Mutating a minibinder against a Treponema methyltransferase

The target is a class I SAM-dependent methyltransferase from Treponema sp.

Target sequence: MDKIAKINSYYEKNFKELEKLHDALSKAAKSNINADNYKILGWESRQAQYARFAAFAKNVDLNGKAVLDVGCGLGDLFHFLTSGLGLSVNYVGIDISERMIETAKGQLEILRENGLKLPAENKSTVRFLTADVFADDFVNALDFSALEESSAGFDWIYASGIFNLNLGNNFEFLKKAFVRFMELGKSGFVCSMLNERSSDKESPYFYYNPKQVCSFAKDAGAKSVRIIDDYLENDFTVFAEK

Starting binder: MTKLEQLQKALKKTKQAIVKNIQLDLRYAAKVYMAGKQKEPKTPKQMEKMEKKIQKLKDIRDILKAEIAKVKAQ

Predicted complex (target, then binder):
């Protein structure tokens, strides 16, 4: 309850700050100074997202696998894996924001109605749910009977972005999340995080030491832990295998 | 075809063109980031050109929706 309220407050607060930034950049564009800077910021954010998804897909064999995307937002990972890469995945995206989930569902439906086609041999499934991965009834809420009965759980748990805010208790949150992800993922989990080596840190965010994160993953029960940090200065991805 | 049918056909084609361009961008991005050094990412200028193309299609979509609504109200 308190954790969910804190996370929702984060989304609302950051949306306000993004609106303020958007308004400031729009005014600068009208003054004919930095229209290109606004577009460059959008371009950089999209390229960073693709780089993170590719780091996942390059380093884990996802074809035919069940994936839980924790903090899925609009489900961009699903589209990258299927439409972008042509992979067959059994995808479940969860987010605590009901609004994000409703939007993700609506966007998928619009795409399908207007010609989004996967090849006939693609056997991907997709489901979006408003859910808290820490809830005691989370597994029951998934209703695995709708996922083709024999698929009892997930091969991989993926999370990108859920660790970025400075919560005041980031290490406690991360350790709890890794334990939970090890419980849920038959093969393990993969998470992207902001790297402490970043030369251009910003105050609302928390930056992690990859060696320390590796230690947390081992403490949670991972038998093999890898760090991939060669795709963005500000980022790294931890791969924790059972 | 009736005017309504012509507008509805144009709207469907416009929506399909939007989806096609989004899929092409995803496929290009996948090739770039999965292949590493074989392809270059789109520059900001190339991305802007693609975004302008998609936005033009979205503007046409919205014009067609408004025209269809006017015809249906008659």
């Amino acid at each position: 309850m308190d954790k969910i309220a804190k996370i929702n407050s984060y989304y609302e607060k950051n949306f306000k700050e993004l609106e303020k930034l958007h308004d400031a950049l729009s005014k600068a564009a009208k003054s004919n100074i930095n229209a290109d800077n606004y577009k460059i910021l959008g371009w950089e954010s999209r390229q960073a997202q693709y780089a993170r998804f590719a780091a996942f897909a390059k380093n884990v064999d996802l074809n035919g696998k069940a994936v839980l995307d924790v903090g899925c937002g609009l489900g961009d990972l699903f589209h990258f894996l299927t439409s972008g890469l042509g992979l067959s995945v059994n995808y479940v995206g969860i987010d605590i924001s009901e609004r994000m989930i409703e939007t993700a569902k609506g966007q998928l439906e619009i795409l399908r109605e207007n010609g989004l086609k996967l090849p006939a041999e693609n056997k991907s499934t997709v489901r979006f749910l408003t859910a808290d991965v820490f809830a005691d009834d989370f597994v029951n809420a998934l209703d695995f009977s709708a996922l083709e009965e024999s698929s009892a759980g997930f091969d991989w748990i993926y999370a990108s972005g859920i660790f970025n805010l400075n919560l005041g208790n980031n290490f406690e949150f991360l350790k709890k999340a890794f334990v939970r992800f090890m419980e849920l993922g038959k093969s393990g989990f993969v998470c992207s995080m902001l790297n402490e080596r970043s030369s251009d840190k910003e105050s609302p965010y928390f930056y992690y030491n990859p060696k320390q994160v590796c230690s947390f993953a081992k403490d949670a029960g991972a038998k093999s832990v890898r760090i991939i940090d060669d795709y963005l200065e500000n980022d790294f991805t931890v791969f924790a295998e059972k | 075809m009736t005017k309504l049918e012509q507008l509805q056909k144009a709207l469907k084609k416009t929506k399909q063109a939007i989806v096609k361009n989004i899929q092409l961008d995803l496929r290009y991005a996948a090739k770039v980031y999965m292949a590493g050094k074989q392809k270059e990412p789109k520059t900001p200028k190339q991305m802007e050109k693609m975004e302008k193309k998609i936005q033009k299609l979205k503007d046409i979509r919205d014009i067609l929706k408004a025209e269809i609504a006017k015809v249906k109200a008659q």

All structures and effects on binding described here are computed and have not been tested by experiment.

1. If the binder has isoleucine in place of Val19 and proline in place of Leu26, binding is likely to be poorer. On the first helix, Val19 rests against the target's Asn114, Gly115 and Leu116, and Leu26 against its His79 and Ser83. The variant has no reliable pose. Proline may disrupt the helix, though its effect is not isolated.

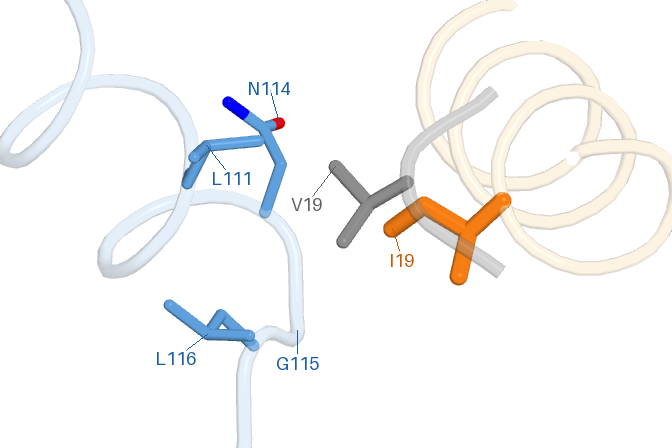
Isoleucine in place of Val19, overlaid on the earlier pose near target Leu111 and Asn114 to Leu116, with the old side chain gray, the new one orange and target residues blue. Dashes in these pictures mark polar contacts in a single prediction; a bond that most other predictions lack is treated as absent in the text.

2. With aspartate in place of Leu26 and phenylalanine in place of Met34, the predicted effect is unfavorable. Met34 lies against the target's Ala54, Ala57, Lys58 and Leu85. No dependable pose emerges, but a rigid ring could fit there badly, and aspartate puts charge where leucine supplied nonpolar packing.

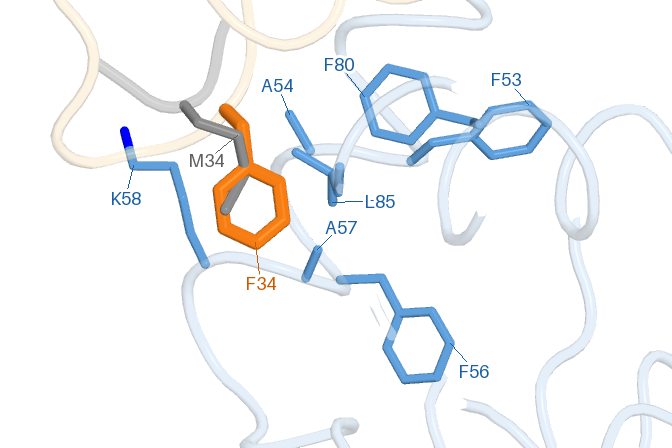
Phenylalanine in place of Met34, overlaid on the earlier pose near target Ala54, Ala57, Lys58 and Leu85.

3. With lysine in place of Met34 and glutamate in place of Lys52, predicted recognition of the target is poorer. The binder's Lys52, on the second helix, has no steady contact to lose. The variant's placement is uncertain, but suspicion falls on position 34, where lysine brings charge to a largely nonpolar patch.

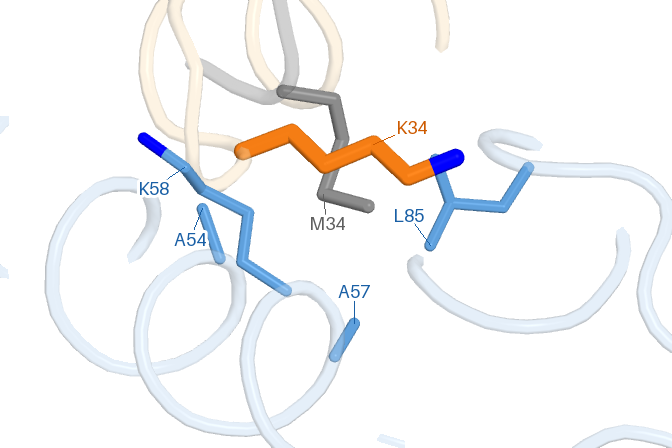
Lysine in place of Met34, overlaid on the earlier pose near target Ala54, Ala57, Lys58 and Leu85.

4. The form with tryptophan in place of Ala30 and glutamine in place of Met34 is expected to perform worse than the best design so far, still the starting binder. Ala30 nestles against the target's Phe80, Gly84 and Leu85. With no trustworthy pose, crowding by tryptophan and the polarity of glutamine are both possible causes.

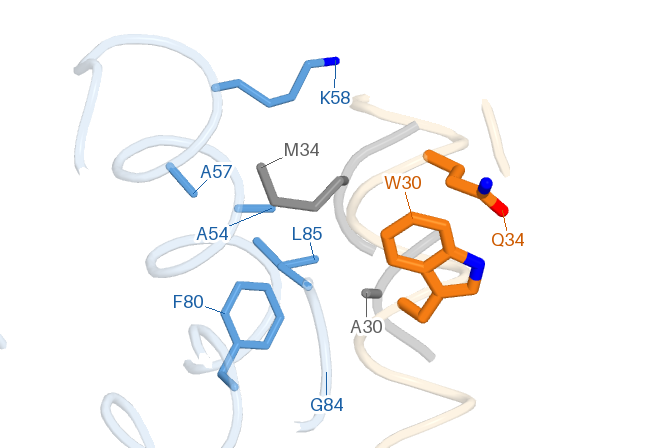
Tryptophan in place of Ala30 and glutamine in place of Met34, with target Ala54, Ala57, Phe80, Gly84 and Leu85.

5. The variant with leucine in place of Ala10 is modeled as a greatly improved binder. Alanine makes no steady contact from this spot on the first helix, whereas leucine reaches the target's Ile7, Asn8 and Tyr11, probably burying more nonpolar surface. The binder's Lys12 also gains hydrogen bonds to the target's Asn114 and Glu113 backbone, although some packing by the second helix is lost. This becomes the best design so far.

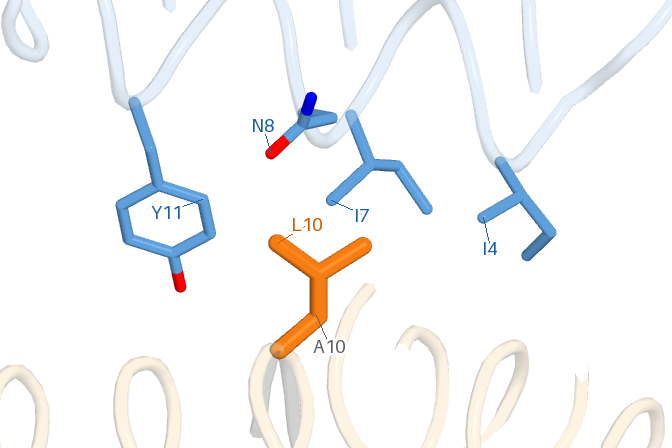
Leucine in place of Ala10, with the old binder overlaid on the new pose, beside target Ile4, Ile7, Asn8 and Tyr11.

6. With leucine in place of Met34 and glutamate in place of Asp62, predicted binding suffers greatly, and no credible pose is found. Asp62 has no steady target contact. Since leucine is also nonpolar, position 34 may need methionine's length and flexibility, though this step does not separate the mutations.

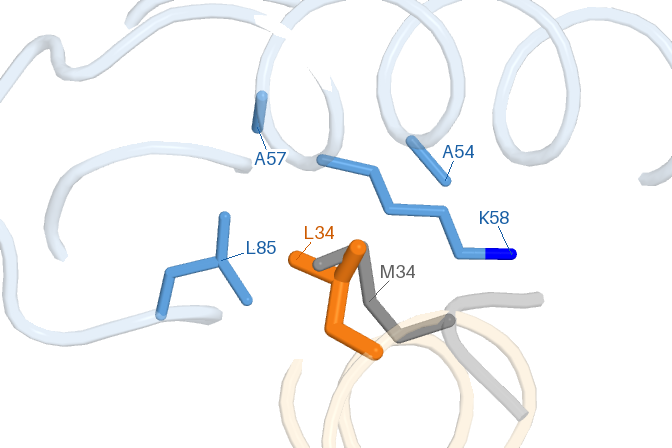
Leucine in place of Met34, with target Ala54, Ala57, Lys58 and Leu85.

7. If isoleucine is put in place of Ala30, binding is likely to be much poorer. Isoleucine still touches the target's Phe80, Gly84 and Leu85, but the binder's Lys12 and Lys15 lose their hold on target Asn114, and new contacts elsewhere do not compensate. The added bulk probably nudges the helix out of position.

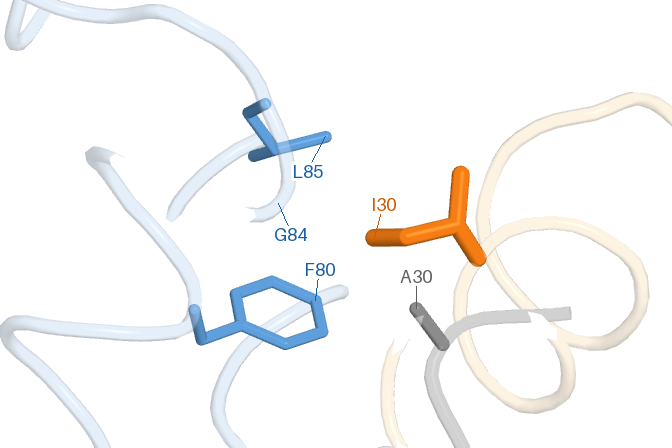
Isoleucine in place of Ala30, with target Phe80, Gly84 and Leu85.

8. For methionine in place of Arg27 and arginine in place of Met47, the computed effect is unfavorable. Either side chain at 27 only grazes the target's Ser83 and Gly84. On the second helix, Met47 leans on target Tyr50, while arginine merely brushes target Trp43. That lost packing may matter, as may the lost hydrogen bond from binder Thr14 to target Tyr11.

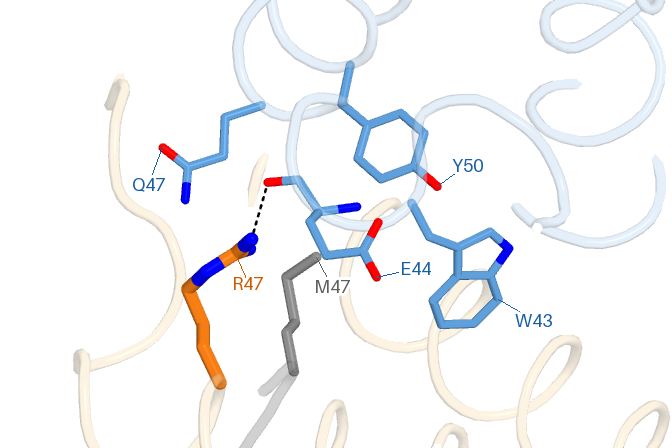
Arginine in place of Met47, with target Trp43, Glu44, Gln47 and Tyr50.

9. With threonine in place of Val19 and valine in place of Gln23, modeled recognition is much poorer. Threonine keeps most of valine's contacts. Gln23, however, hydrogen-bonds to the target's Ser83 and Lys117 backbone and lies against its Leu116. A short, nonpolar valine cannot make those bonds and scarcely reaches the target, so it is the likelier cause.

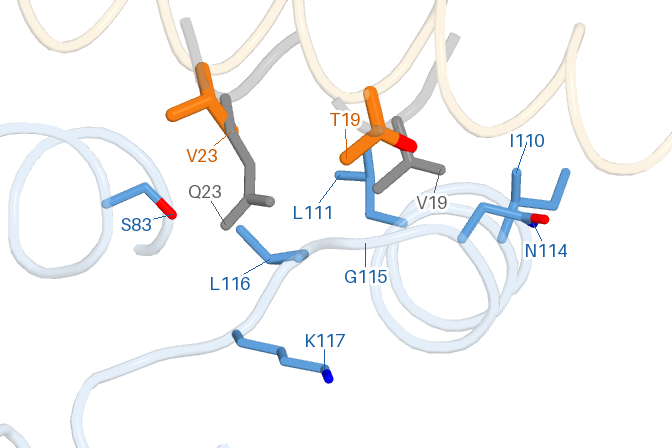
Threonine in place of Val19 and valine in place of Gln23, with target Ser83, Leu111, Asn114, Leu116 and Lys117.

10. The form with arginine in place of Lys12 and methionine in place of Ala30 is predicted to perform far worse than the best design so far. Arginine keeps the charge but loses the hydrogen bonds to the target's Glu113 and Asn114. Methionine retains alanine's contacts, yet its bulk may displace the helix. Either mutation could be responsible.

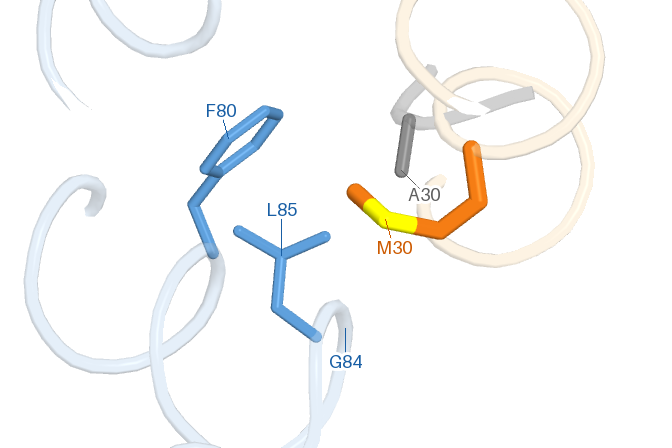
Methionine in place of Ala30, with target Phe80, Gly84 and Leu85.

11. The variant with histidine in place of Lys15 and phenylalanine in place of Val19 is modeled as a severely compromised binder. Both rings contact the target's Ile110 and give up packing on its Asn114. The binder's Lys12 and Gln23 also lose hydrogen bonds, suggesting that the rings keep this stretch from seating closely.

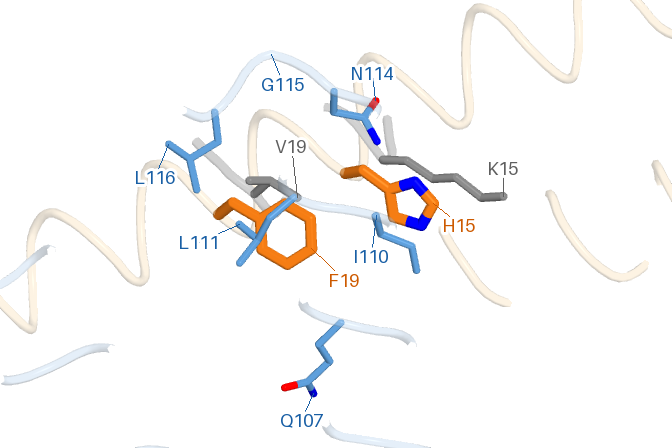
Histidine in place of Lys15 and phenylalanine in place of Val19, with target Ile110, Leu111, Asn114 and Leu116.

12. With glutamate in place of Lys15 and glutamate in place of Lys56, predicted binding suffers badly. Lys15 rests on the target's Asn114, while Lys56, on the second helix, forms a salt bridge with target Glu19 and lies along Leu18 and His22. The variant cannot be placed with confidence, but reversing the charge at 56 could turn attraction into repulsion.

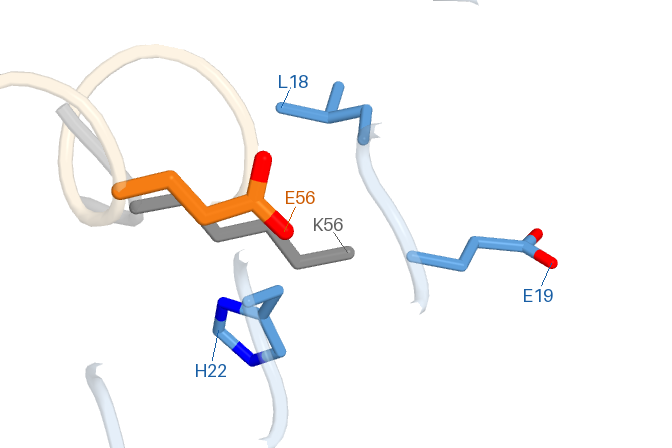
Glutamate in place of Lys56, with target Leu18, Glu19 and His22.

13. If the binder has serine in place of Gln23 and arginine in place of Lys52, binding is likely to be much poorer. Serine makes no steady contact, arginine only skims the target's Tyr38 and Ile40, and the pose shifts. Together with step 9, this suggests that position 23 needs reach as well as polarity.

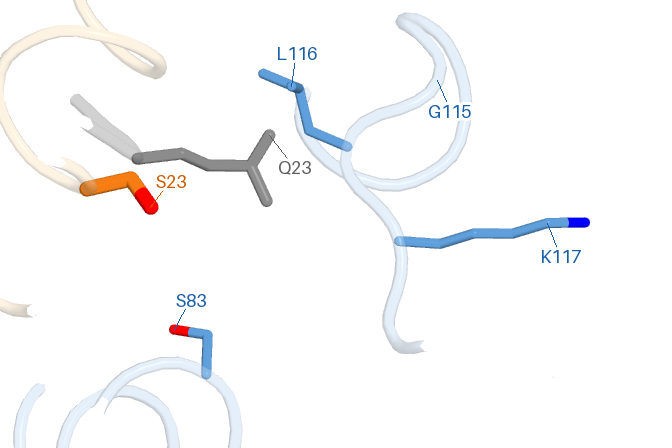
Serine in place of Gln23, with target Ser83, Gly115, Leu116 and Lys117.

14. For threonine in place of Val19 and histidine in place of Asp25, the predicted effect is favorable. Threonine, similar in shape to valine, preserves the contacts with the target's Leu111, Asn114, Gly115 and Leu116. Asp25 hardly meets target Tyr50 in the best design so far, whereas histidine both packs against it and hydrogen-bonds to it. That plausibly explains the gain, though neither mutation is tested alone. Both are carried forward.

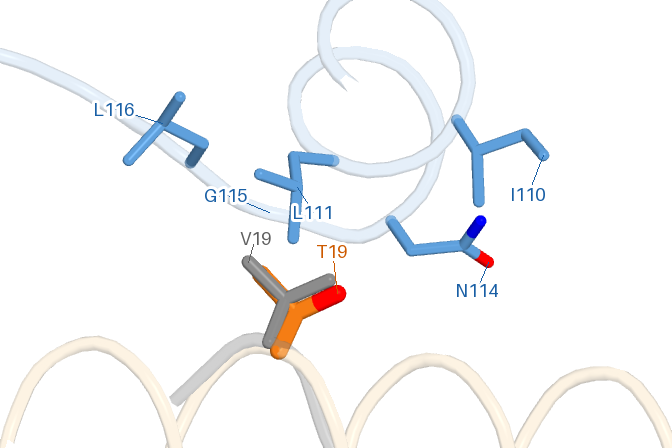
Threonine in place of Val19, with target Ile110, Leu111, Asn114, Gly115 and Leu116.

15. With arginine in place of Lys39 and isoleucine in place of Glu40, modeled recognition is essentially unchanged. These binder loop positions go from glancing contact to packing on the target's Asp230 and Leu232, respectively. Arginine also approaches the like-charged target Arg197, which may cancel any benefit. Neither mutation is kept.

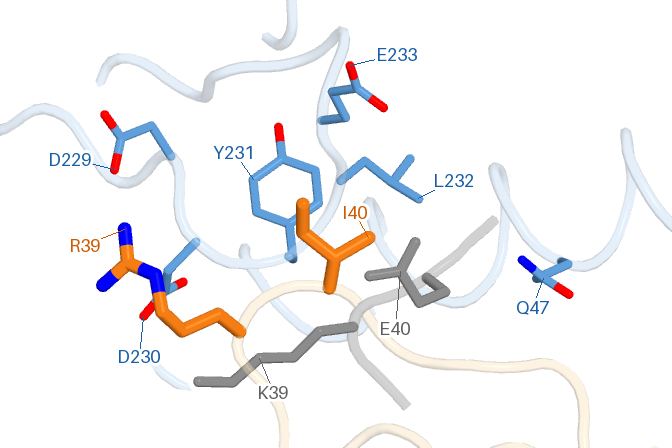
Arginine in place of Lys39 and isoleucine in place of Glu40, with target Asp230, Tyr231 and Leu232.

16. The form with alanine in place of Thr43 and leucine in place of Met47 is expected to perform better than the best design so far. Alanine gives up threonine's contact with the target's Trp43, and leucine takes up packing on that ring, leaving target Tyr50. Binder Gln55 also gains contact with target Tyr38. Leucine may suit the aromatic surface, and both new residues favor helices, but their contributions are not separated. Both are kept.

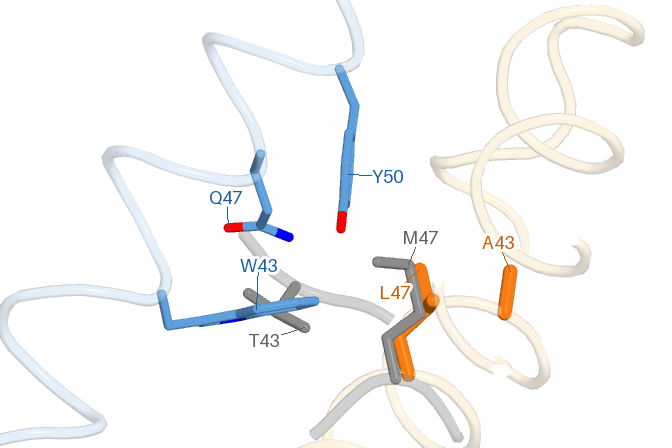
Alanine in place of Thr43 and leucine in place of Met47, with target Trp43, Gln47 and Tyr50.

The design from step 16 is the best overall, carrying Leu10, Thr19, His25, Ala43 and Leu47. It has a confidently modeled interface and is predicted to bind far better than the starting binder.

Final binder: MTKLEQLQKLLKKTKQAITKNIQLHLRYAAKVYMAGKQKEPKAPKQLEKMEKKIQKLKDIRDILKAEIAKVKAQ

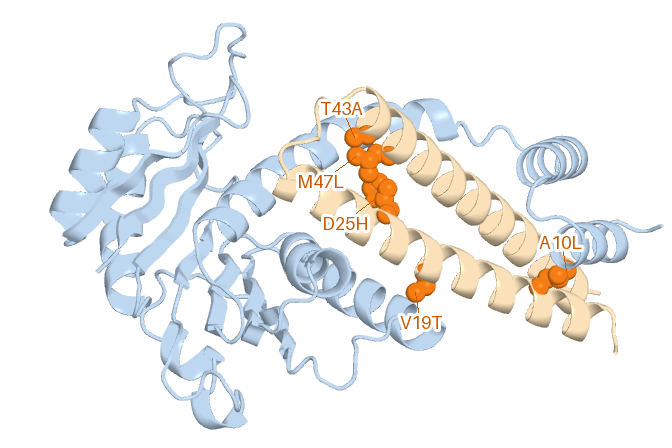
The final complex, with the target pale blue, the binder pale orange and side chains that differ from the start as orange spheres.

Against this target, the predictions favor a first helix with leucine at 10, reaching the target's Ile7 and Tyr11, and small alanine at 30, against its Phe80, Gly84 and Leu85. These positions have the clearest evidence, since each was mutated alone. Paired mutations support flexible methionine at 34, leucine at 26, and histidine at 25 beside target Tyr50. Along the target's Glu113 to Lys117, they favor lysines at 12 and 15, compact threonine or valine at 19, and long, polar glutamine at 23. On the second helix, they favor nonpolar leucine at 47 against target Trp43, alongside alanine at 43, and lysine at 56 opposite target Glu19.

The predictions argue against bulk at 30, rings at 15 and 19, proline or aspartate at 26, short side chains at 23, arginine at 47, negative charge at 56, and all the replacements tried for Met34.